The target is a bacterial PaaR repeat-containing protein, or possibly one domain of it. Its site consists of a short helix and the loops around it, a surface rich in proline, glycine and aliphatic side chains.

Target sequence: MPPAARIGDKISHLATGVTPGPPTGTIGPPGGQALPPGTPGGPLLGVSSVLIGGKPAAVVGTVCVCEKPPQHAVLLLTNRIVPAVPPPLRRVLIGGHQAARRGDATTCKAVVSTGATTVLIGG

The binder is a 91-residue miniprotein that starts as: GLTVRIRGNDVSVRFDADSPYEKIEPVRGTDVKNLYPKEIKGYRSLSVSFKDKNGNRYVLDLVQDKKTKKYVAAVLLDANSRILAYFKRAQ

The predicted pose of the binder on its target:
């Protein structure tokens, strides 16, 4: 079971086969800002009411910033952690959204490459 | 089922295979830009919400190249902000 992802965890593009390369970006807005409590209707800035290792939980739909290659920086709010394909049989929900974890993909086809090793997410 | 078509600066939706595409007009998105600190010159975020005939709400978030007016990325969300589809133009 992979580690849970949080705001501030890293994303990486795959280098060779399935091996992540060096980090190319970060989950959440640059700067890792705390999210407003009770933000309605969206996973965009994570779920700030749930902290994992002191950082707000990331979920499917949480925004990422990717800067390598530089062309990915223009994705802005459309660079998101995306649902797994095929859909998982079970994934724990955080704030009504699937919990994000190391290995989850993003719109720019990076993968989440770090996480909280003490909190493991199945599914 | 719902299909979103993005061709250059034109965004259209079709709710089933037998229906014509209907043009939709993205507008400035929600007010998250003060919390999304990276300035990226020449590109802007837009959004549009729309409903199908049964009243189900969808949101389409997009990024537009301001010079060319072309959409370079999009994410389609349902009423619960779950991702239904996404698009990124090869760069």
């Amino acid at each position: 079971m992979p580690p849970a992802a949080r705001i501030g965890d890293k994303i990486s593009h795959l280098a060779t086969g399935v091996t992540p390369g060096p980090p190319t970006g970060t989950i959440g807005p640059p700067g890792g800002q705390a999210l407003p409590p009770g933000t309605p209707g969206g996973p965009l800035l994570g779920v700030s009411s749930v902290l994992i290792g002191g950082k707000p939980a990331a979920v499917v739909g949480t925004v990422c910033v990717c800067e390598k290659p530089p062309q990915h920086a223009v994705l802005l709010l459309t660079n998101r952690i995306v649902p797994a394909v095929p859909p998982p049989l079970r994934r724990v929900l955080i704030g009504g959204h699937q919990a994000a974890r190391r290995g989850d993909a993003t719109t720019c086809k990076a993968v989440v490459s770090t996480g909280a090793t003490t909190v493991l997410i199945g599914g | 089922g719902l299909t979103v078509r993005i061709r250059g600066n034109d965004v259209s939706v079709r709710f089933d295979a037998d229906s014509p595409y209907e043009k939709i007009e993205p507008v400035r998105g929600t007010d998250v830009k003060n919390l999304y600190p990276k300035e990226i010159k020449g590109y802007r975020s837009l959004s549009v919400s729309f409903k199908d005939k049964n009243g189900n709400r969808y949101v389409l978030d997009l990024v537009q190249d301001k010079k060319t007016k072309k959409y370079v990325a999009a994410v389609l969300l349902d009423a619960n902000s779950r991702i239904l589809a996404y698009f990124k133009r090869a760069q």

On the target, the helix spans Gln71 to Leu75 and leads into a loop bearing Leu76, Thr78, Arg80 and Val82, with a second loop, Pro40 to Leu44, nearby. The binder meets this surface mainly with its strands. Each mutant is made from, and compared with, the best design so far, called the working design. All structures and outcomes here come from computer prediction, and none from experiment.

In the first mutant, Asp61Ser/Phe87Tyr, predicted affinity falls sharply. The binder's Asp61 forms a salt bridge with the target's Arg80, whereas serine only grazes target Thr78, and the binder shifts. Position 87 makes no steady contact with either ring. Leaving the arginine without its acidic partner is the likeliest cause, although the substitutions are not separated.

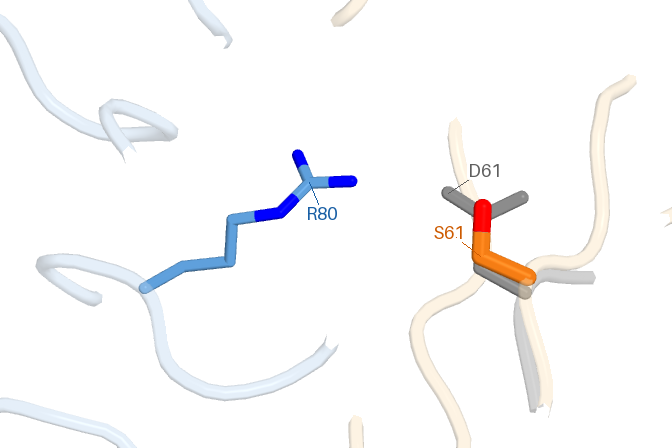
Asp61Ser beside the target's Arg80, with the old side chain in gray, the new one in orange and target residues in blue. The close-ups each come from a single predicted structure, whose polar contacts are dashed; the text follows the consensus of the predictions, so the two can differ.

Ile40Phe/Asp61Ser/Ile83Leu is predicted to be strongly deleterious. No reliable complex emerges, so the new contacts cannot be read. Besides removing the same salt bridge, this mutant alters two hydrophobic contacts: binder Ile40 on the target's Ala73, Val74 and Leu76, and binder Ile83 on its Gly61, Arg80, Val82 and Pro83.

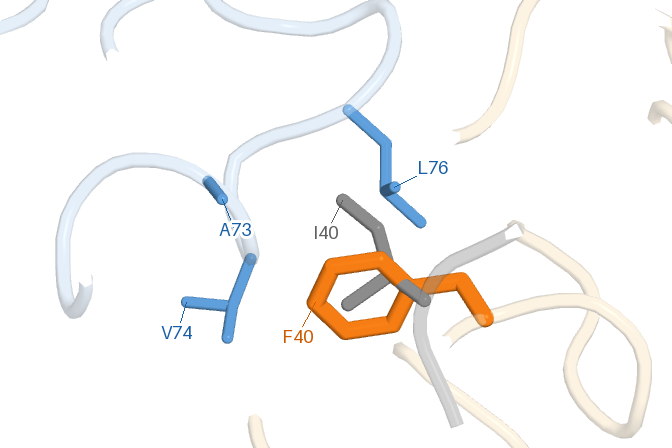
Ile40Phe with target residues Ala73, Val74 and Leu76.

With Leu35Tyr/Ile83Thr, the modelled interaction gets much weaker, and the binder's placement is again uncertain. Its Leu35 normally rests against the target's Pro36 and Leu45. Tyrosine may be too bulky there, or threonine too small and polar to replace isoleucine beside target Val82 and Pro83.

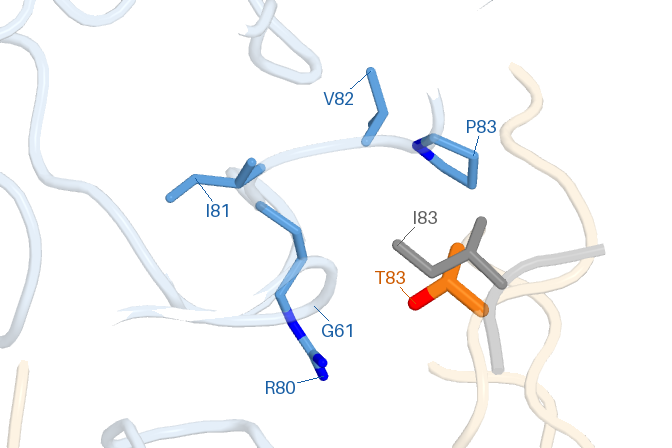
Ile83Thr, overlaid on the earlier design's pose, with target Gly61 and Arg80 to Pro83.

Leu35Val/Tyr36His/Leu62Phe is expected to hurt badly. The first two substitutions shrink neighbouring binder side chains, including the tyrosine that covers the target's Pro29, Val63 and Leu77. The third enlarges one that scarcely reaches target Thr78. Lost nonpolar contact is a plausible cause, but there is no trustworthy arrangement in which to check it.

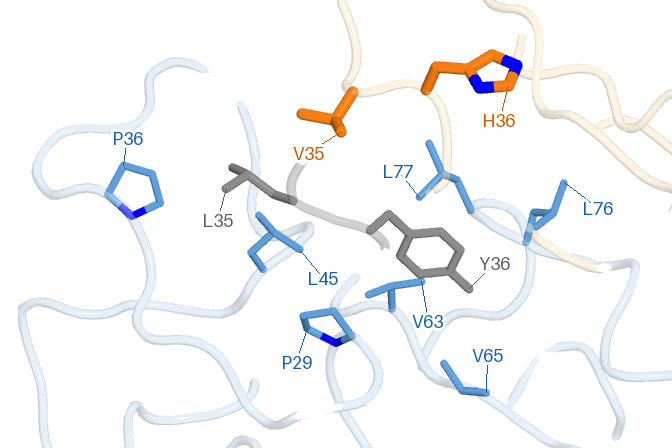
Tyr36His and Leu35Val, overlaid on the earlier design's pose, near target Pro29, Pro36, Leu45, Val63 and Leu77.

For Ile40Phe/Ala73Ser/Leu77Asp, predicted affinity rises. The binder's Phe40 covers the same patch as isoleucine did, at the end of the target helix. Its Ser73 turns a nonpolar contact with target Thr78 into a hydrogen bond, and its Asp77 forms a salt bridge with Arg80, which leucine hardly reached. Binder Val75 also comes to lie against that arginine. Matching polar groups on the target with polar partners probably helps, though credit belongs to the set. This mutant becomes the working design.

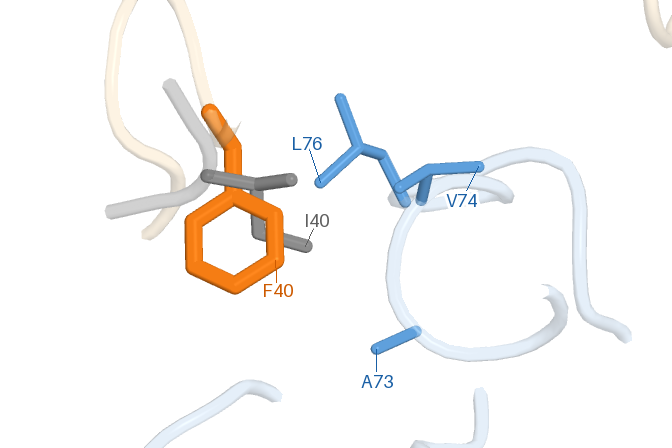
Ile40Phe against the target's Ala73, Val74 and Leu76.

Ile24Ser/Ile83Leu is predicted to be beneficial. Binder position 24 has no steady contact before or after. Leu83 keeps the target's Gly61 and Arg80 but gives up Val82 and Pro83. The binder shifts, bringing its Tyr21 onto target Pro83 and Pro87 and its Val59 onto Gly41, while shedding contacts from its residues 33 to 36. The gain may come from this reseating more than from leucine's own contacts. Both substitutions are carried forward.

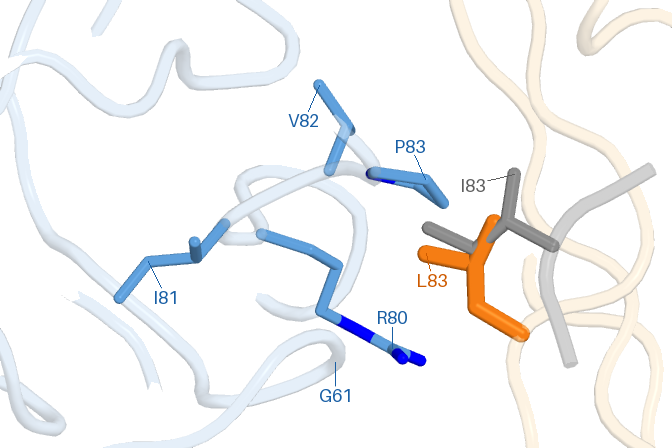
Ile83Leu with the target's Gly61 and Arg80 to Pro83.

Phe40Pro/Leu83Ile is predicted to diminish binding. The restored isoleucine regains the target's Val82 and Pro83, but the binder moves and its Tyr21 leaves the target prolines, consistent with position 83 influencing how it sits. Proline at 40 loses target Ala73 and, having no backbone NH, may also disturb its strand.

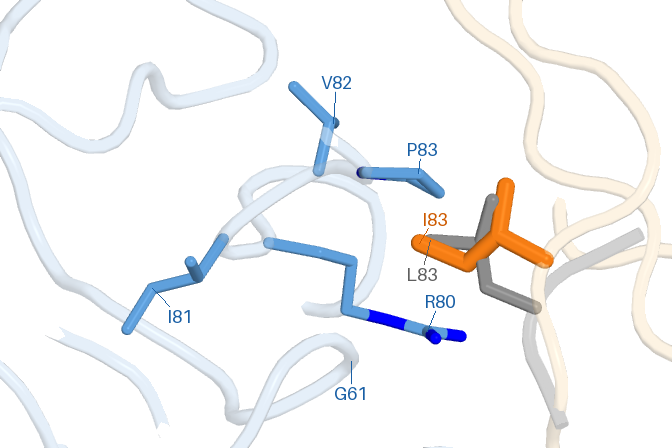
Leu83Ile beside target Gly61, Arg80, Val82 and Pro83.

The modelled interaction gets far weaker with Leu35Val/Phe87His. The shorter valine keeps the target's Pro36 but exchanges Thr39 for Pro37, while either ring at binder position 87 only brushes target Thr107. Elsewhere, binder Val59 comes away from target Gly41 and Gly42. Small local changes appear to loosen the hold on this glycine-rich loop.

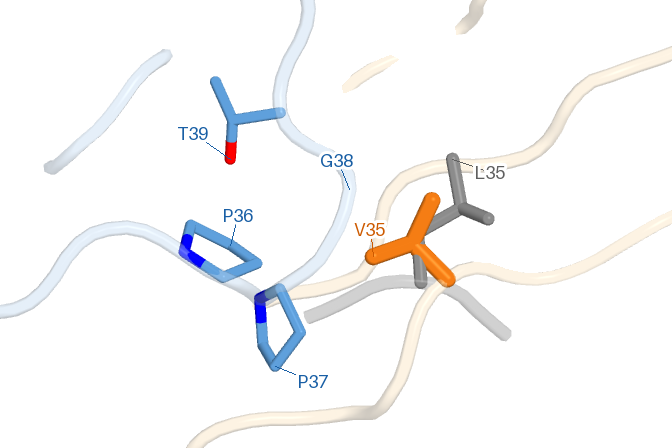
Leu35Val along the target's Pro36 to Thr39.

Lys38Glu/Phe40Tyr/Val59Ala is expected to hurt considerably. Tyrosine keeps the contacts of phenylalanine, and the charge reversal at 38 lies at the fringe of the interface. Alanine at 59, however, no longer reaches the target's Gly41 and Gly42, and binder Ser81 loses its hydrogen bond to the Gly42 backbone. Glycine leaves the main chain exposed for close packing, which valine may be needed to exploit.

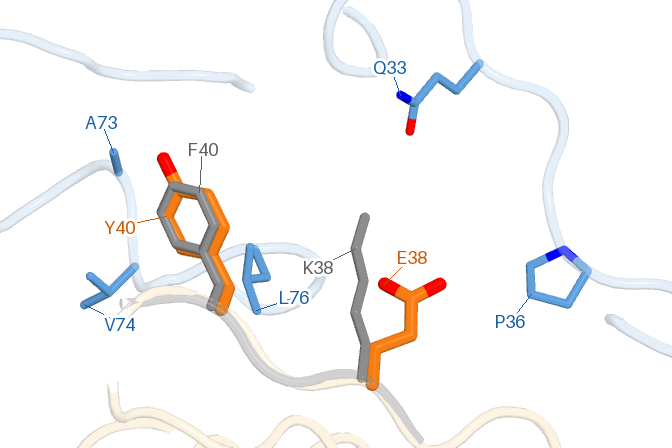
Phe40Tyr and Lys38Glu with target Gln33, Pro36, Ala73, Val74 and Leu76.

Predicted affinity drops steeply for Ser45Arg/Asp61Glu/Val63Phe, which finds no well-defined position on the target. All three binder side chains grow: Ser45 lies near target Leu76, Asp61 pairs with Arg80, and Val63 rests on Leu75. Glutamate preserves the charge, so crowding between the strands and the target is a reasonable guess.

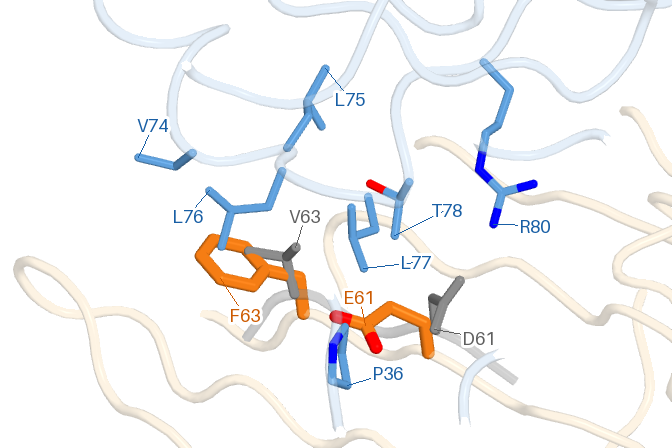
Asp61Glu and Val63Phe near the target's Val74 to Thr78 and Arg80.

Leu62Phe/Val63Ala is predicted to be deleterious. Phenylalanine at 62 remains as marginal to target Thr78 as leucine is. Alanine at 63 gives up valine's contact with target Leu75 and only skims Val74 and Thr78, suggesting that it leaves a hydrophobic space underfilled.

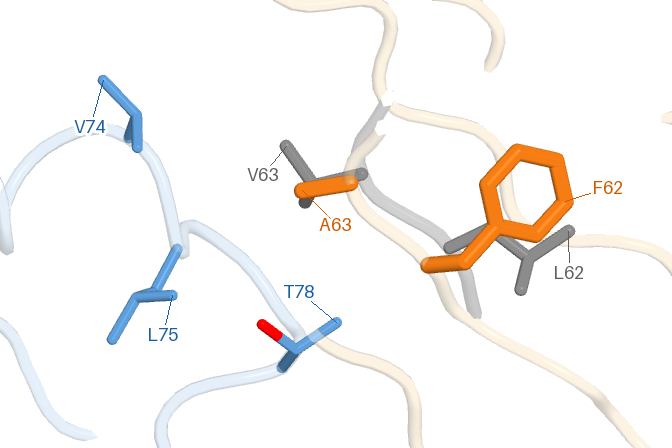
Val63Ala and Leu62Phe with target Val74, Leu75 and Thr78.

Ala79Val/Ser81Asn is predicted to diminish binding greatly. In this binder loop, Ala79 makes a main-chain hydrogen bond with the target's Gly41, and Ser81 bonds to the backbone of Gly42. Valine loses contact, asparagine bonds to Gly41 instead, and binder Val59 is parted from both glycines. The two loops seem to fit too closely to accommodate this pair of larger side chains.

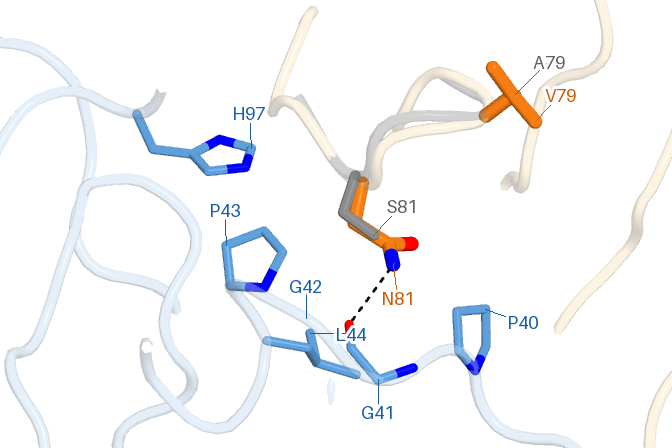
Ser81Asn and Ala79Val beside the target's Pro40 to Leu44.

With Tyr21Ile/Lys38Thr/Asp77Gln, predicted affinity falls a long way. The binder's Tyr21 spreads across target Pro83, Ala84, Val85 and Pro87, as aromatic rings often do on proline-rich segments, but isoleucine reaches only Pro83. Thr38 loses a faint contact. Gln77 reduces the salt bridge with Arg80 to a hydrogen bond and leaves target Gly42. Both the lost ring and the lost charge could contribute.

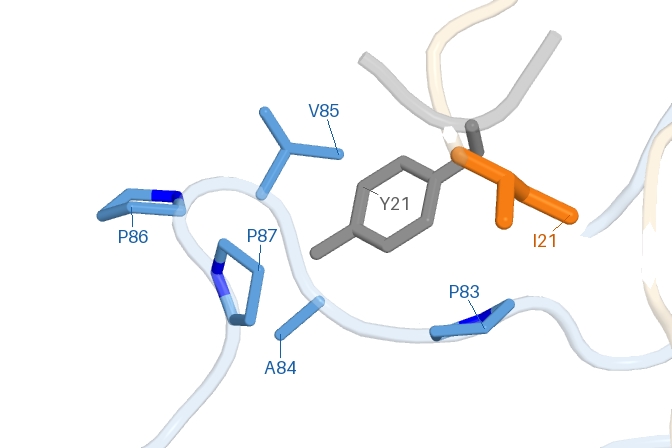
Tyr21Ile against the target's Pro83 to Pro87.

The modelled interaction gets stronger with Asp61Ser/Leu62Val. Serine replaces the salt bridge to target Arg80 with a hydrogen bond, Val62 stays peripheral, and binder Ser45 settles against target Leu76. Asp61Ser also appears in the first two mutants, but neither has Asp77. With that acid now serving the arginine, a second negative charge nearby may be unnecessary, although a contribution from Val62 cannot be excluded. The pair joins the working design.

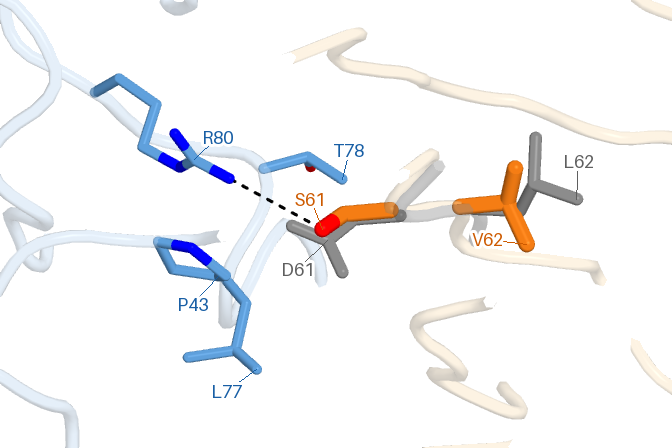
Asp61Ser and Leu62Val with target Pro43, Leu77, Thr78 and Arg80.

Tyr21Ala/Phe40Tyr/Lys88Val is predicted to be neutral, and is not retained. Alanine gives up the target's Pro83, by now the only steady partner of Tyr21. Tyr40 reproduces the phenylalanine contacts, and Val88 keeps target Leu75 and Thr107 while losing Cys108. Binder Tyr86 gains Thr107. These positions appear tolerant, unless gains and losses cancel.

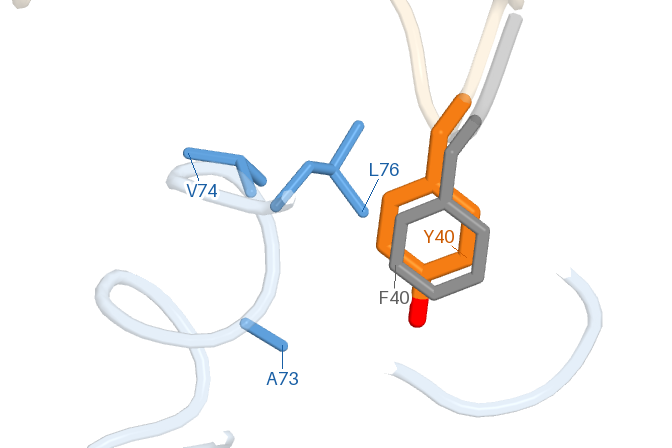
Phe40Tyr with the target's Ala73, Val74 and Leu76.

Although chemically conservative, Glu22Asp/Tyr43Phe is predicted to be highly deleterious. Binder position 22 makes no steady contact, and either ring at 43 lies on target Val74. Farther away, contacts rearrange and binder Ser61 loses its hydrogen bond to Arg80. The contacts of the substituted residues do not explain the result.

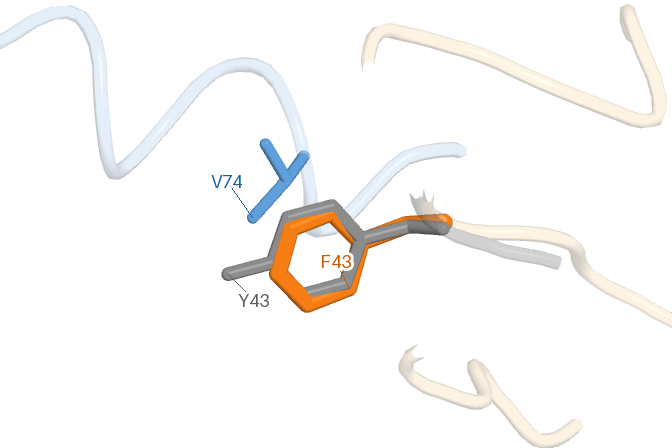
Tyr43Phe beside target Val74.

Glu22Gln/Val75Leu is expected to hurt severely. Position 22 again stays clear of the target, and binder Leu75 touches Thr78 and Arg80 just as valine does. Yet the binder shifts, its Leu35 leaving target Thr39 and its Val59 leaving Gly41. The longer side chain may act as a wedge, but an indirect role for Glu22, replaced in the previous mutant too, is also possible.

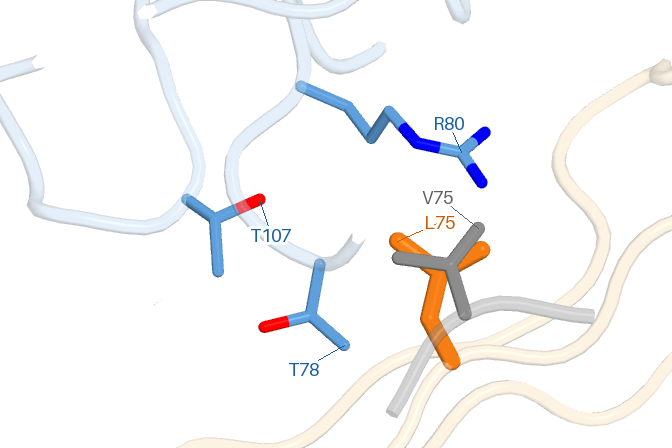
Val75Leu with the target's Thr78, Arg80 and Thr107.

For Val63His/Asp77Gln, the modelled interaction weakens drastically. The binder docks differently: its His63 meets target Leu76 instead of Leu75 and Thr78, and its Gln77 abandons Arg80 for the backbone of Thr78. Losing a snug aliphatic contact together with the remaining salt bridge to Arg80 probably removes what holds the strands in register.

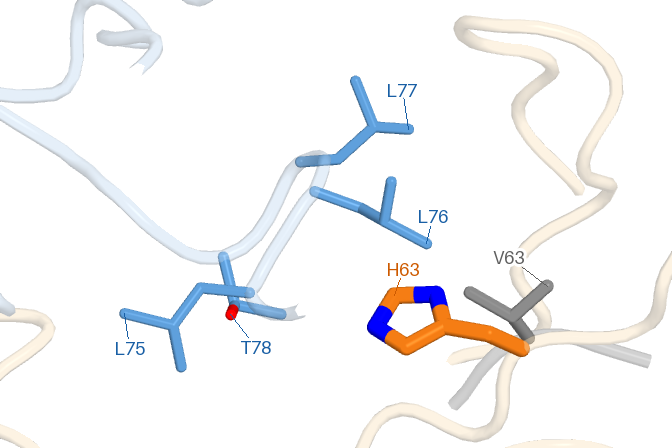
Val63His, with the old binder overlaid on the new pose, near target Leu75 to Thr78.

Predicted affinity plunges with Phe40Glu/Val75Ile/Asp78Lys, and no dependable complex is obtained. Glutamate would put a charge against the target's nonpolar Ala73, Val74 and Leu76. Isoleucine adds bulk facing Thr78 and Arg80, and lysine reverses a binder charge beside target Gly41 and Gly42. Any of these could be responsible.

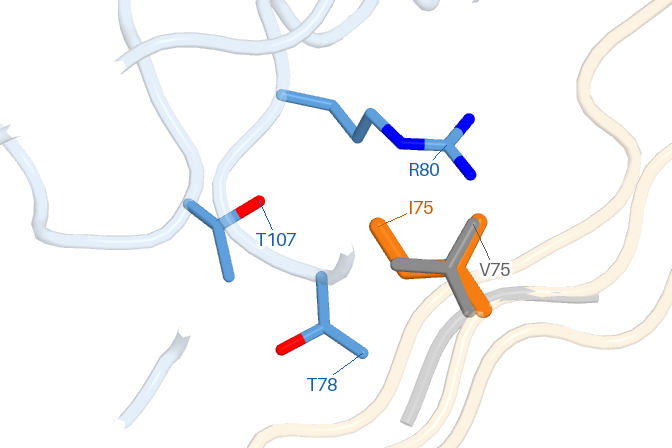
Val75Ile near target Thr78, Arg80 and Thr107.

The best design overall is therefore the one completed by Asp61Ser/Leu62Val, carrying Ile24Ser/Ile40Phe/Asp61Ser/Leu62Val/Ala73Ser/Leu77Asp/Ile83Leu relative to the start. Its predicted affinity is far higher than that of the starting design, and its interface is modelled with confidence.

Final sequence: GLTVRIRGNDVSVRFDADSPYEKSEPVRGTDVKNLYPKEFKGYRSLSVSFKDKNGNRYVLSVVQDKKTKKYVSAVLDDANSRLLAYFKRAQ

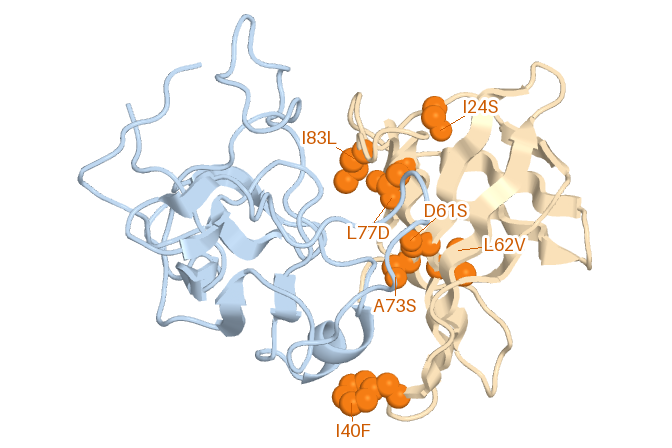
The whole final complex, with the target in pale blue, the binder in pale orange and side chains that differ from the start as orange spheres.

The predictions favor a binder that gives the target's Arg80 an acidic partner, best supplied here by Asp77 with Ser61 in support, and offers Thr78 a hydrogen bond from Ser73. Around these polar pairs they favor close nonpolar contact: an aromatic ring at binder position 40 over the end of the target helix, valines at 63 and 75 facing the stretch from Leu75 to Arg80, leucine at 35 by Thr39, and leucine at 83 against Gly61 and Arg80. The target's Gly41 and Gly42 suit compact partners, namely Val59, Ala79 and Ser81, the last two bonding to their backbone.

The predictions disfavor leaving Arg80 without a countercharge, placing proline or an acid at binder position 40, shrinking Val59 or Val63, and enlarging 63, 75, 79 or 81. Glu22 and Tyr43 also seem best left alone, while positions 21 and 88 look more forgiving. Because every mutant combines substitutions, these preferences are inferred from sets, and each may depend on the residues around it.